Researcher: The target is a response regulator from Eubacteriales, possibly just one domain of it: MNYTILIADDEPEIRTLLRLYLENENYQIIEAENGKQALELLKKEHVDLCLLDIMMPEMDGYHVLQELRKTSNIPVMILSAKDADSEKILGLNLGADDYLAKPFNPLEAVARVNSNIRRFYALGTAELSSGMLTVRDLELDPEGCVLKKMENRLN

The starting design is an 88-residue minibinder: SDAEPKAELIRVLASNLKLLKGLEELAAKMGVDVSEPKALRKRGEALVKAAEKSDDVSDDALRELVDMTREIIKSHEELTDRFMAARQ

Computed backbone of the complex, before any changes:
């Protein structure tokens, strides 16, 4: 099953970086460069998770989140600046499910997307039971879960 | 058997090498020096090819795969930091 991720961020470099890593996980990616585009896509397309930059032109991420939450409970991860605790706190209070501070490790971004999708749609399901679990799913459980098992065997 | 864990280590390393190559291309377009991560990636790619052709599942061979994988993952973090700094 290929989930669809919306990346709403006005920085094309950020969108391209996230697309690279998320498409490697077989996600389908839709991009928006501002809040108005993000809302149009959320209305028109099926979206399973939204990566939502707070500081976008035309319409900021808070407005997008408020509008989305009138009709949808899909996972929303906010993208915030490193020293913008108020953006993070307000976003979470408005109904965001997670956050990712810029600059971010793209492997962490993938792991958080996987975790939020799993929690919302697949809560410990067949992907884990089928043995299709990847190292990506284990990297924030110190990407060393696979590496840690091997190190234990070697020592 | 050690063949199954070796195959999994190779898969993990190969996946991270593919992603690092993509990140190098993005960073290079922004003028970031990618010579160090590229050299490391080339070493990792050679290790994957050698491991795929070998039946060696000794502890030393597996440790080499583990060590390279950790270096590649660290390189993702370091190159991403430079990529993010360059966009500002």
């Amino acid at each position: 099953m290929n989930y669809t991720i919306l990346i709403a961020d006005d920085e094309p470099e950020i969108r391209t970086l996230l697309r690279l890593y998320l498409e490697n996980e077989n996600y389908q990616i839709i991009e928006a460069e501002n809040g108005k585009q993000a809302l149009e896509l959320l209305k028109k397309e099926h979206v399973d998770l939204c990566l939502l930059d707070i500081m976008m032109p035309e319409m900021d991420g808070y407005h997008v989140l408020q509008e989305l939450r009138k009709t949808s409970n899909i996972p929303v991860m906010i993208l915030s600046a490193k020293d913008a605790d108020s953006e993070k706190i307000l976003g979470l209070n408005l109904g965001a499910d997670d956050y990712l501070a810029k600059p971010f490790n793209p492997l962490e971004a993938v792991a958080r997307v996987n975790s939020n999708i799993r929690r919302f749609y697949a809560l410990g399901t067949a992907e884990l039971s089928s043995g299709m679990l990847t190292v990506r799913d284990l990297e924030l459980d110190p990407e060393g879960c696979v590496l840690k098992k091997m190190e234990n065997r070697l020592n | 058997s050690d063949a199954e864990p070796k195959a999994e280590l190779i898969r993990v390393l190969a996946s991270n090498l593919k992603l690092l190559k993509g990140l190098e291309e993005l960073a290079a377009k922004m003028g970031v020096d990618v010579s160090e991560p590229k050299a490391l990636r080339k070493r990792g790619e050679a290790l994957v090819k050698a491991a795929e052709k070998s039946d060696d599942v000794s502890d030393d061979a597996l440790r080499e795969l583990v060590d390279m994988t950790r270096e590649i993952i660290k390189s993702h973090e370091e190159l991403t930091d430079r990529f993010m700094a360059a966009r500002q």

Modeller: Every structure and binding effect here is a computed prediction, and none is a measurement.

Researcher: With the starting design as the parent, would R70K help or hurt the interaction?

Modeller: Neither, in the prediction, so the parent stays. Arg70, on the binder's third helix, lies against the target's Leu147 and forms a salt bridge with its Glu151. Lysine keeps the positive charge and the bridge, and losing the Leu147 contact appears to cost little.

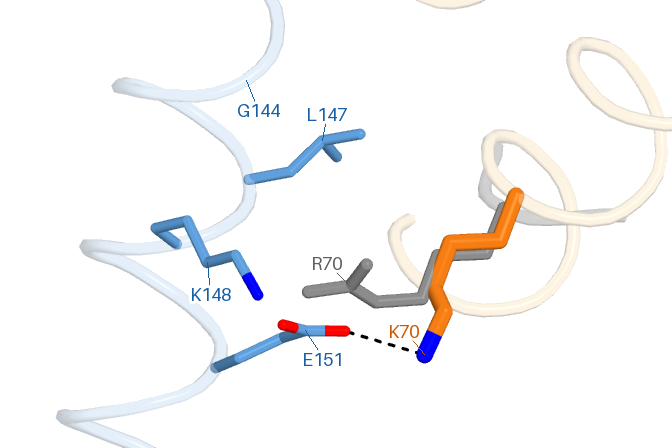
R70K near the target's Leu147 and Glu151, with the old side chain gray, the new one orange and target residues blue. Dashes in these pictures mark polar contacts in a single prediction; the text goes by what most predictions agree on, which may be fewer bonds.

Researcher: Is R63A likely to hurt the interaction?

Modeller: No, predicted binding stays about the same, and the edit is set aside. Arg63, also on the third helix, rests on the target's Leu154 and hydrogen-bonds to its backbone. Alanine only grazes the target's Leu138. The binder shifts, and new contacts, such as its Glu8 with the target's Leu133, may compensate.

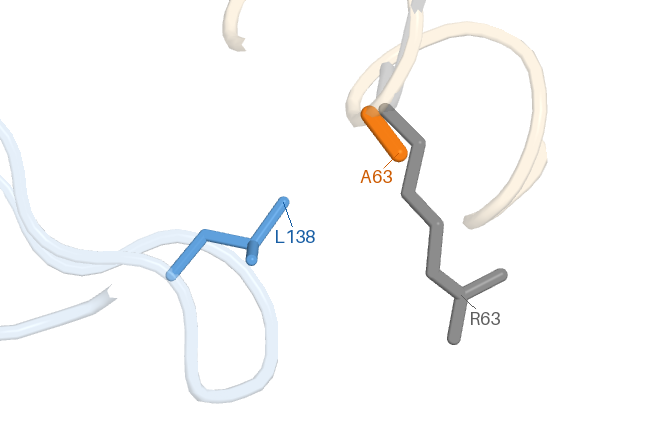
R63A near the target's Leu138, with the old binder laid onto the new pose.

Researcher: What verdict would you give L9K/M30Q/F83W?

Modeller: Unfavourable; predicted binding goes down. On the binder's first helix, Leu9 and Met30 touch the target's Met150 and Glu13 respectively, while their polar replacements hold no lasting contact. Trp83, on the third helix, meets the target's Glu13 and Leu17 as phenylalanine does. The binder also moves, and no single edit can be blamed.

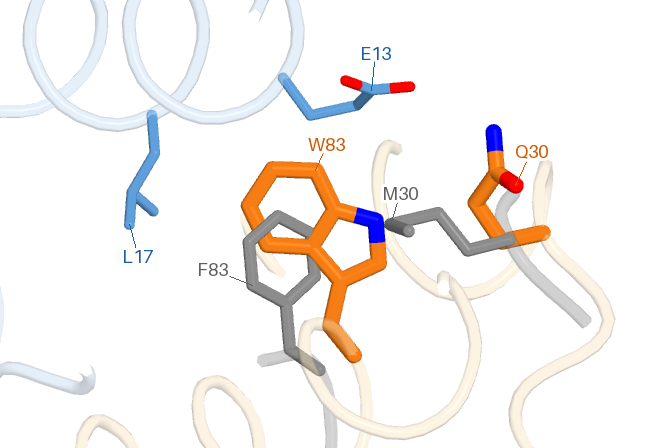
F83W and M30Q beside the target's Glu13 and Leu17.

Researcher: Should V66F be considered a downgrade from the parent?

Modeller: No, it is predicted to be a lateral move and isn't kept. Val66, on the binder's third helix, sits against the target's Leu147 and Met150. Phenylalanine retains only Leu147, and the binder's neighbouring Leu62 and Thr69 each lose a contact. The extra hydrophobic bulk seems to buy nothing.

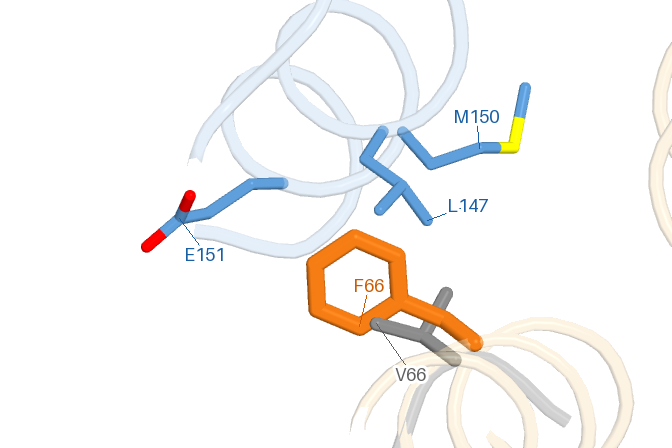
V66F with the target's Leu147, Met150 and Glu151.

Researcher: Would S15Y/R63L/R87N help or hurt?

Modeller: Hurt badly, by the prediction. In the parent, Ser15 brushes the target's Asn24, Arg63 holds its Leu154, and Arg87 lies on its Ile14 and pairs with its Glu11. The variant has no reliable placement, so its contacts can't be read. Losing that salt bridge could matter, but so could either of the other edits.

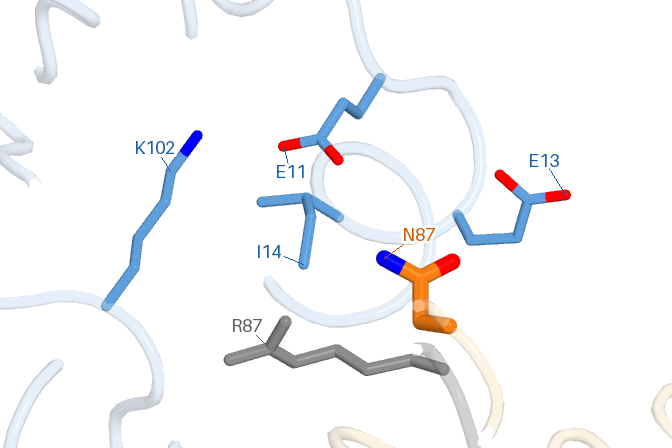
R87N near the target's Glu11, Glu13, Ile14 and Lys102.

Researcher: Is M84V likely to weaken the interaction?

Modeller: Yes, the predicted loss is large. Met84, near the end of the binder's third helix, reaches a hydrophobic patch formed by the target's Ile14, Pro103 and Phe104. With valine, no dependable binding arrangement emerges. A short, branched side chain probably can't reach far enough to cover the patch.

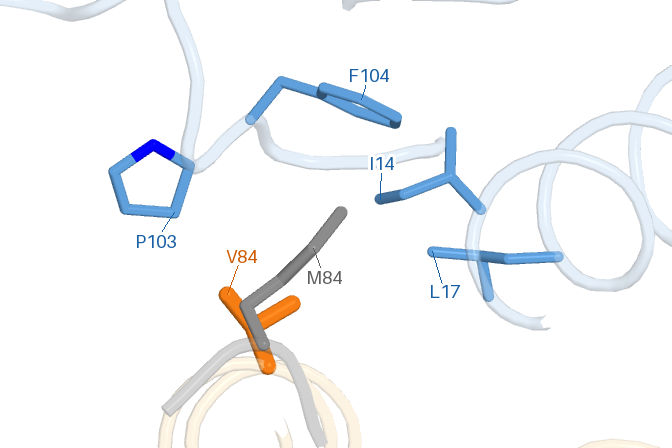
M84V facing the target's Ile14, Leu17, Pro103 and Phe104.

Researcher: What is the verdict on L26V?

Modeller: Unfavourable; computed binding drops. Leu26, on the binder's first helix, lies across Thr16 and Leu17 of a target helix. Valine is also hydrophobic, but it is one carbon shorter and touches only Thr16. That suggests the reach to Leu17 matters.

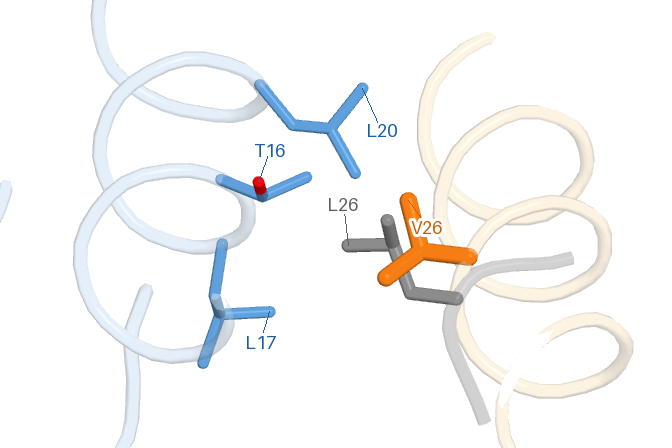
L26V beside the target's Thr16, Leu17 and Leu20.

Researcher: Is F83L a downgrade from the parent?

Modeller: No, predicted binding is about level, and the parent stands. Phe83 covers the target's Glu13 and Leu17, whereas the smaller leucine finds no regular partner. The binder settles differently, bringing its Leu23 against the target's Leu20 and Tyr21, which may offset losing the ring.

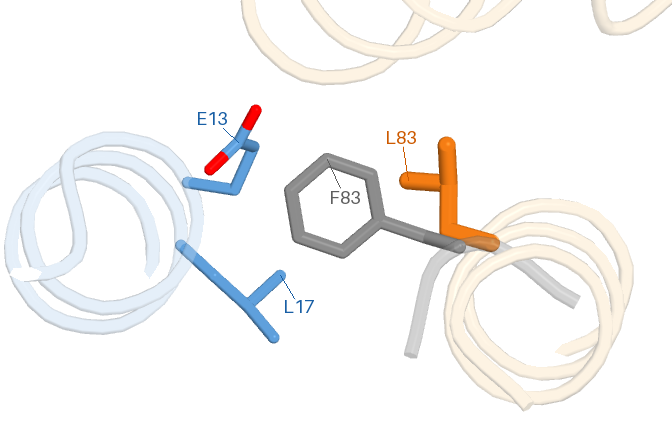
F83L near the target's Glu13 and Leu17.

Researcher: Does N16W help or hurt?

Modeller: Neither, according to the prediction, so it isn't carried forward. Asn16, on the binder's first helix, has no persistent contact with the target. Tryptophan is large enough to reach the target's Leu107, but an added hydrophobic contact need not bring a gain.

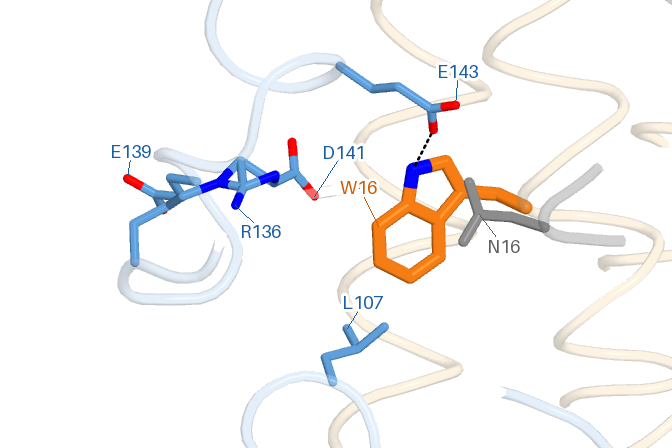
N16W with the target's Leu107, Arg136, Glu139, Asp141 and Glu143.

Researcher: Is L26K likely to hurt the interaction?

Modeller: Yes, it is predicted to hurt severely. Leucine rests on the target's Thr16 and Leu17, but with lysine the binder can't be placed with confidence. Putting a charge against this largely nonpolar surface is probably costly. Taken with valine, it suggests the position needs both length and hydrophobicity.

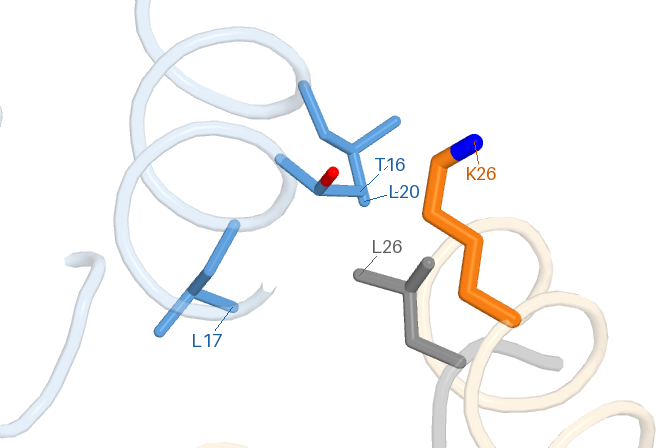
L26K beside the target's Thr16, Leu17 and Leu20.

Researcher: What verdict would you give M84W?

Modeller: Favourable; predicted binding goes up, and this becomes the parent. Tryptophan keeps methionine's contacts with the target's Ile14, Pro103 and Phe104, adds Lys102, and hydrogen-bonds to the backbone of Phe104. Its broad ring offers both a nonpolar face and an NH donor, which plausibly suits a patch that valine is too small to fill.

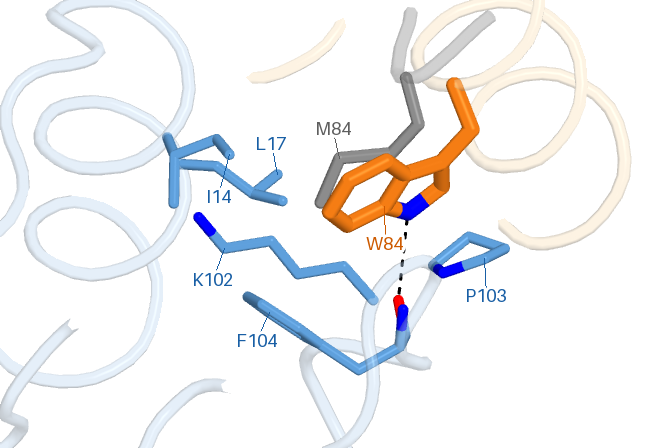
M84W among the target's Ile14, Leu17, Lys102, Pro103 and Phe104.

Researcher: Should N16T/G22W/R63M count as a downgrade from that parent?

Modeller: Yes, a steep one in the prediction. Thr16, like asparagine, stays off the target. On the binder's first helix, Gly22 only skims the target's Leu20, while Trp22 presses on both Leu20 and Asn24. Met63 still touches the target's Leu154 but lacks arginine's hydrogen bond. The contacts don't explain so large a drop, and the three edits can't be separated.

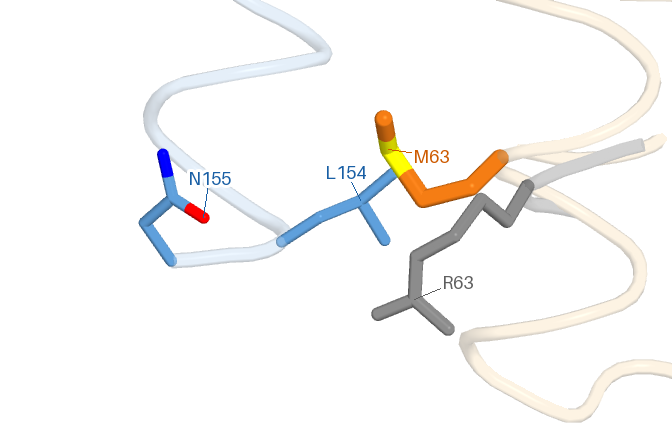
R63M next to the target's Leu154 and Asn155.

Researcher: Would L9S/L26E/R70M help or hurt?

Modeller: The prediction is that it hurts a great deal. The binder shifts, Ser9 loses the target's Met150, and Met70 gives up both its Leu147 and the Glu151 salt bridge. Leu26 spans the target's Glu13, Thr16 and Leu17 in this parent, while Glu26 keeps only Thr16. An acid near Glu13 could be repelled, though nothing isolates that effect.

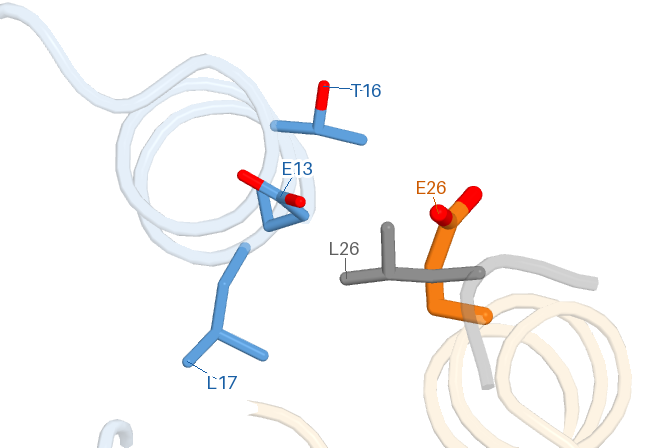
L26E near the target's Glu13, Thr16 and Leu17.

Researcher: Is L23M likely to weaken the interaction?

Modeller: Yes, predicted binding falls. Leu23, on the binder's first helix, makes only glancing contact with the target's Leu17, Leu20 and Tyr21. The more flexible methionine settles against Leu17, and the binder's Phe83 picks up the target's Ile14. Those contacts don't account for the decline.

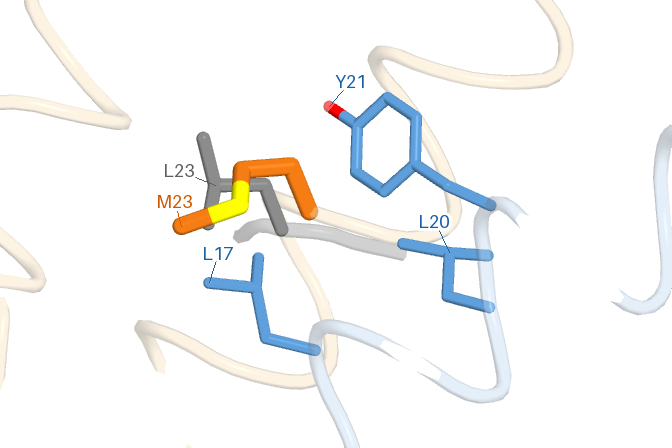
L23M with the target's Leu17, Leu20 and Tyr21.

Researcher: What is the verdict on R70N?

Modeller: Neutral; computed binding is flat, and the parent stays. The short, uncharged asparagine loses arginine's salt bridge to the target's Glu151 and hardly reaches its Leu147, while the binder repositions. That bridge therefore seems dispensable.

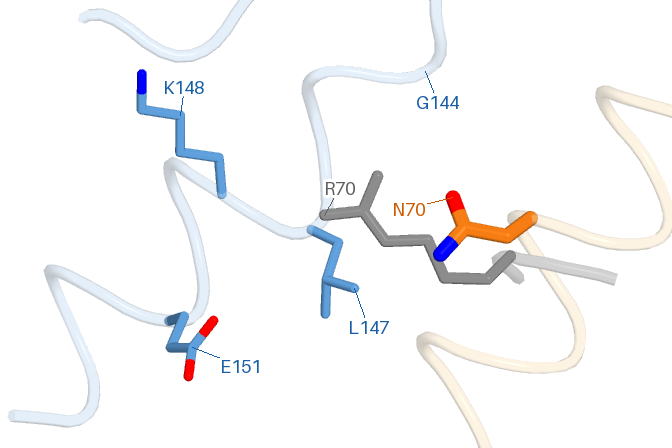
R70N near the target's Leu147 and Glu151.

Researcher: Is T80V a downgrade from the parent?

Modeller: No, it is a predicted upgrade and joins M84W in the new parent. Thr80, on the binder's third helix, sits on the target's Pro106, and so does valine. Swapping a hydroxyl for a methyl keeps the shape and probably suits proline's nonpolar ring better. The binder's Leu62 also gains contact with the target's Met150.

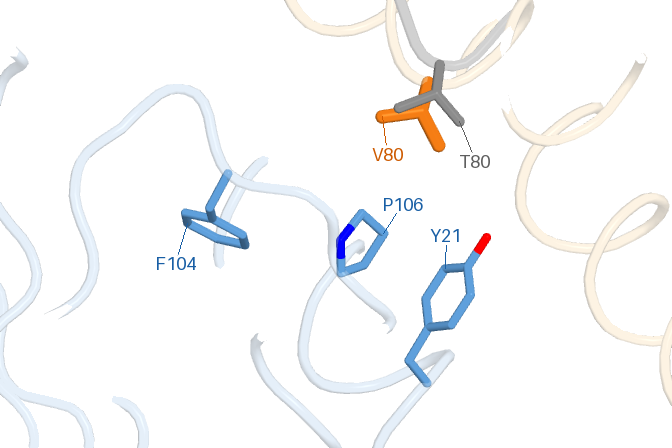
T80V with the target's Tyr21, Phe104 and Pro106.

Researcher: Would I73R/S75V/H76L help or hurt?

Modeller: Help, as predicted, so all three third-helix edits enter the parent. Ile73 has no consistent target contact by this stage, whereas the longer Arg73 hydrogen-bonds to the backbone of the target's Glu143 and lies against its Cys145. Position 75 stays off the target with either side chain. His76 touches the target's Tyr21 and Leu107 and hydrogen-bonds to Tyr21, which Leu76 merely brushes. The binder also shifts, pairing its Asp2 with the target's Arg136, so the credit belongs to the set.

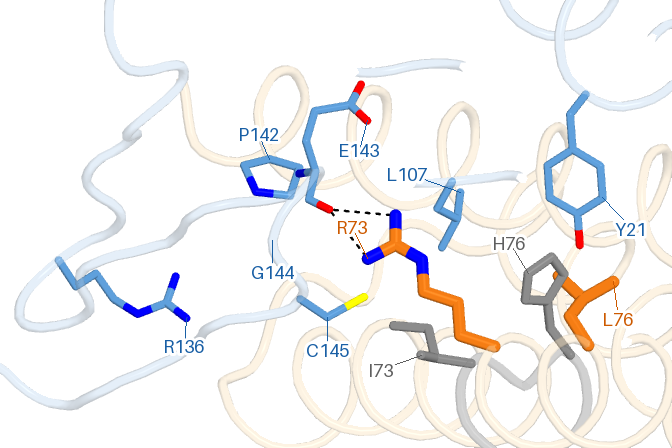
I73R and H76L with target residues including Tyr21, Leu107, Glu143 and Cys145.

Researcher: Is W84M likely to hurt the interaction?

Modeller: Yes, predicted binding falls sharply, so tryptophan stays. Methionine keeps the target's Ile14 and Phe104 but loses Leu17, Lys102, Pro103 and the backbone hydrogen bond. The binder's Leu26 and Phe83 each lose a contact too. Even after the other edits, the large ring appears to anchor this end of the interface.

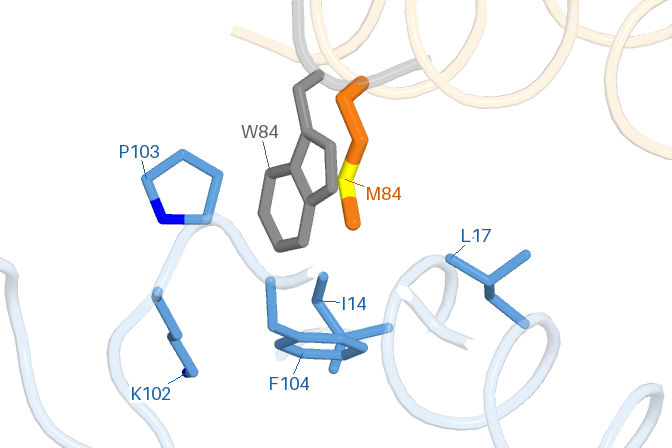
W84M among the target's Ile14, Leu17, Lys102, Pro103 and Phe104.

Researcher: Which design is best overall?

Modeller: The one carrying I73R/S75V/H76L/T80V/M84W, which has a confidently modelled interface and is predicted to bind far better than the start: SDAEPKAELIRVLASNLKLLKGLEELAAKMGVDVSEPKALRKRGEALVKAAEKSDDVSDDALRELVDMTREIRKVLEELVDRFWAARQ

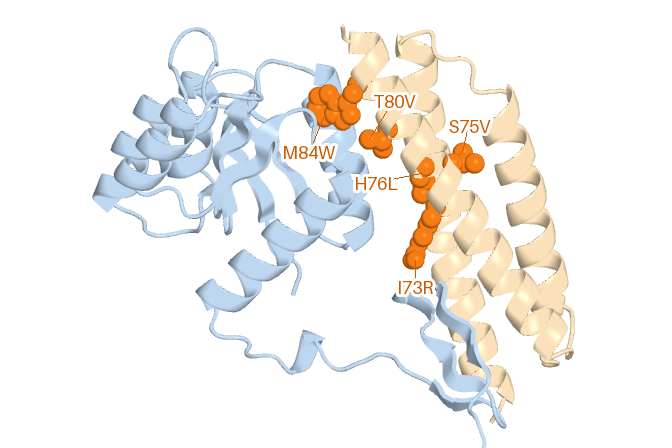
The final complex, with the target pale blue, the binder pale orange and side chains that differ from the start as orange spheres.

Researcher: What does this target want from a binder?

Modeller: The predictions favor hydrophobic side chains that fit closely. The clearest is tryptophan at binder position 84, covering the target's Ile14, Leu17 and Lys102 to Phe104 and hydrogen-bonding to the backbone. They also favor leucine at 26, against the target's Thr16 and Leu17, valine at 80, on its Pro106, and leucine over methionine at 23.

The binder's Arg73, bonded to the target's Glu143 backbone, is favored only as part of a set with Val75 and Leu76. Its Arg87 pairs with the target's Glu11 and its Leu19 lies on the target's Leu20, Tyr21 and Asn24, but neither is tested alone. Binder positions 16, 63, 66, 70 and 83 tolerate the single edits tried.

The predictions argue against smaller side chains at 84, against a shorter or charged one at 26, and against adding bulk merely to make another contact.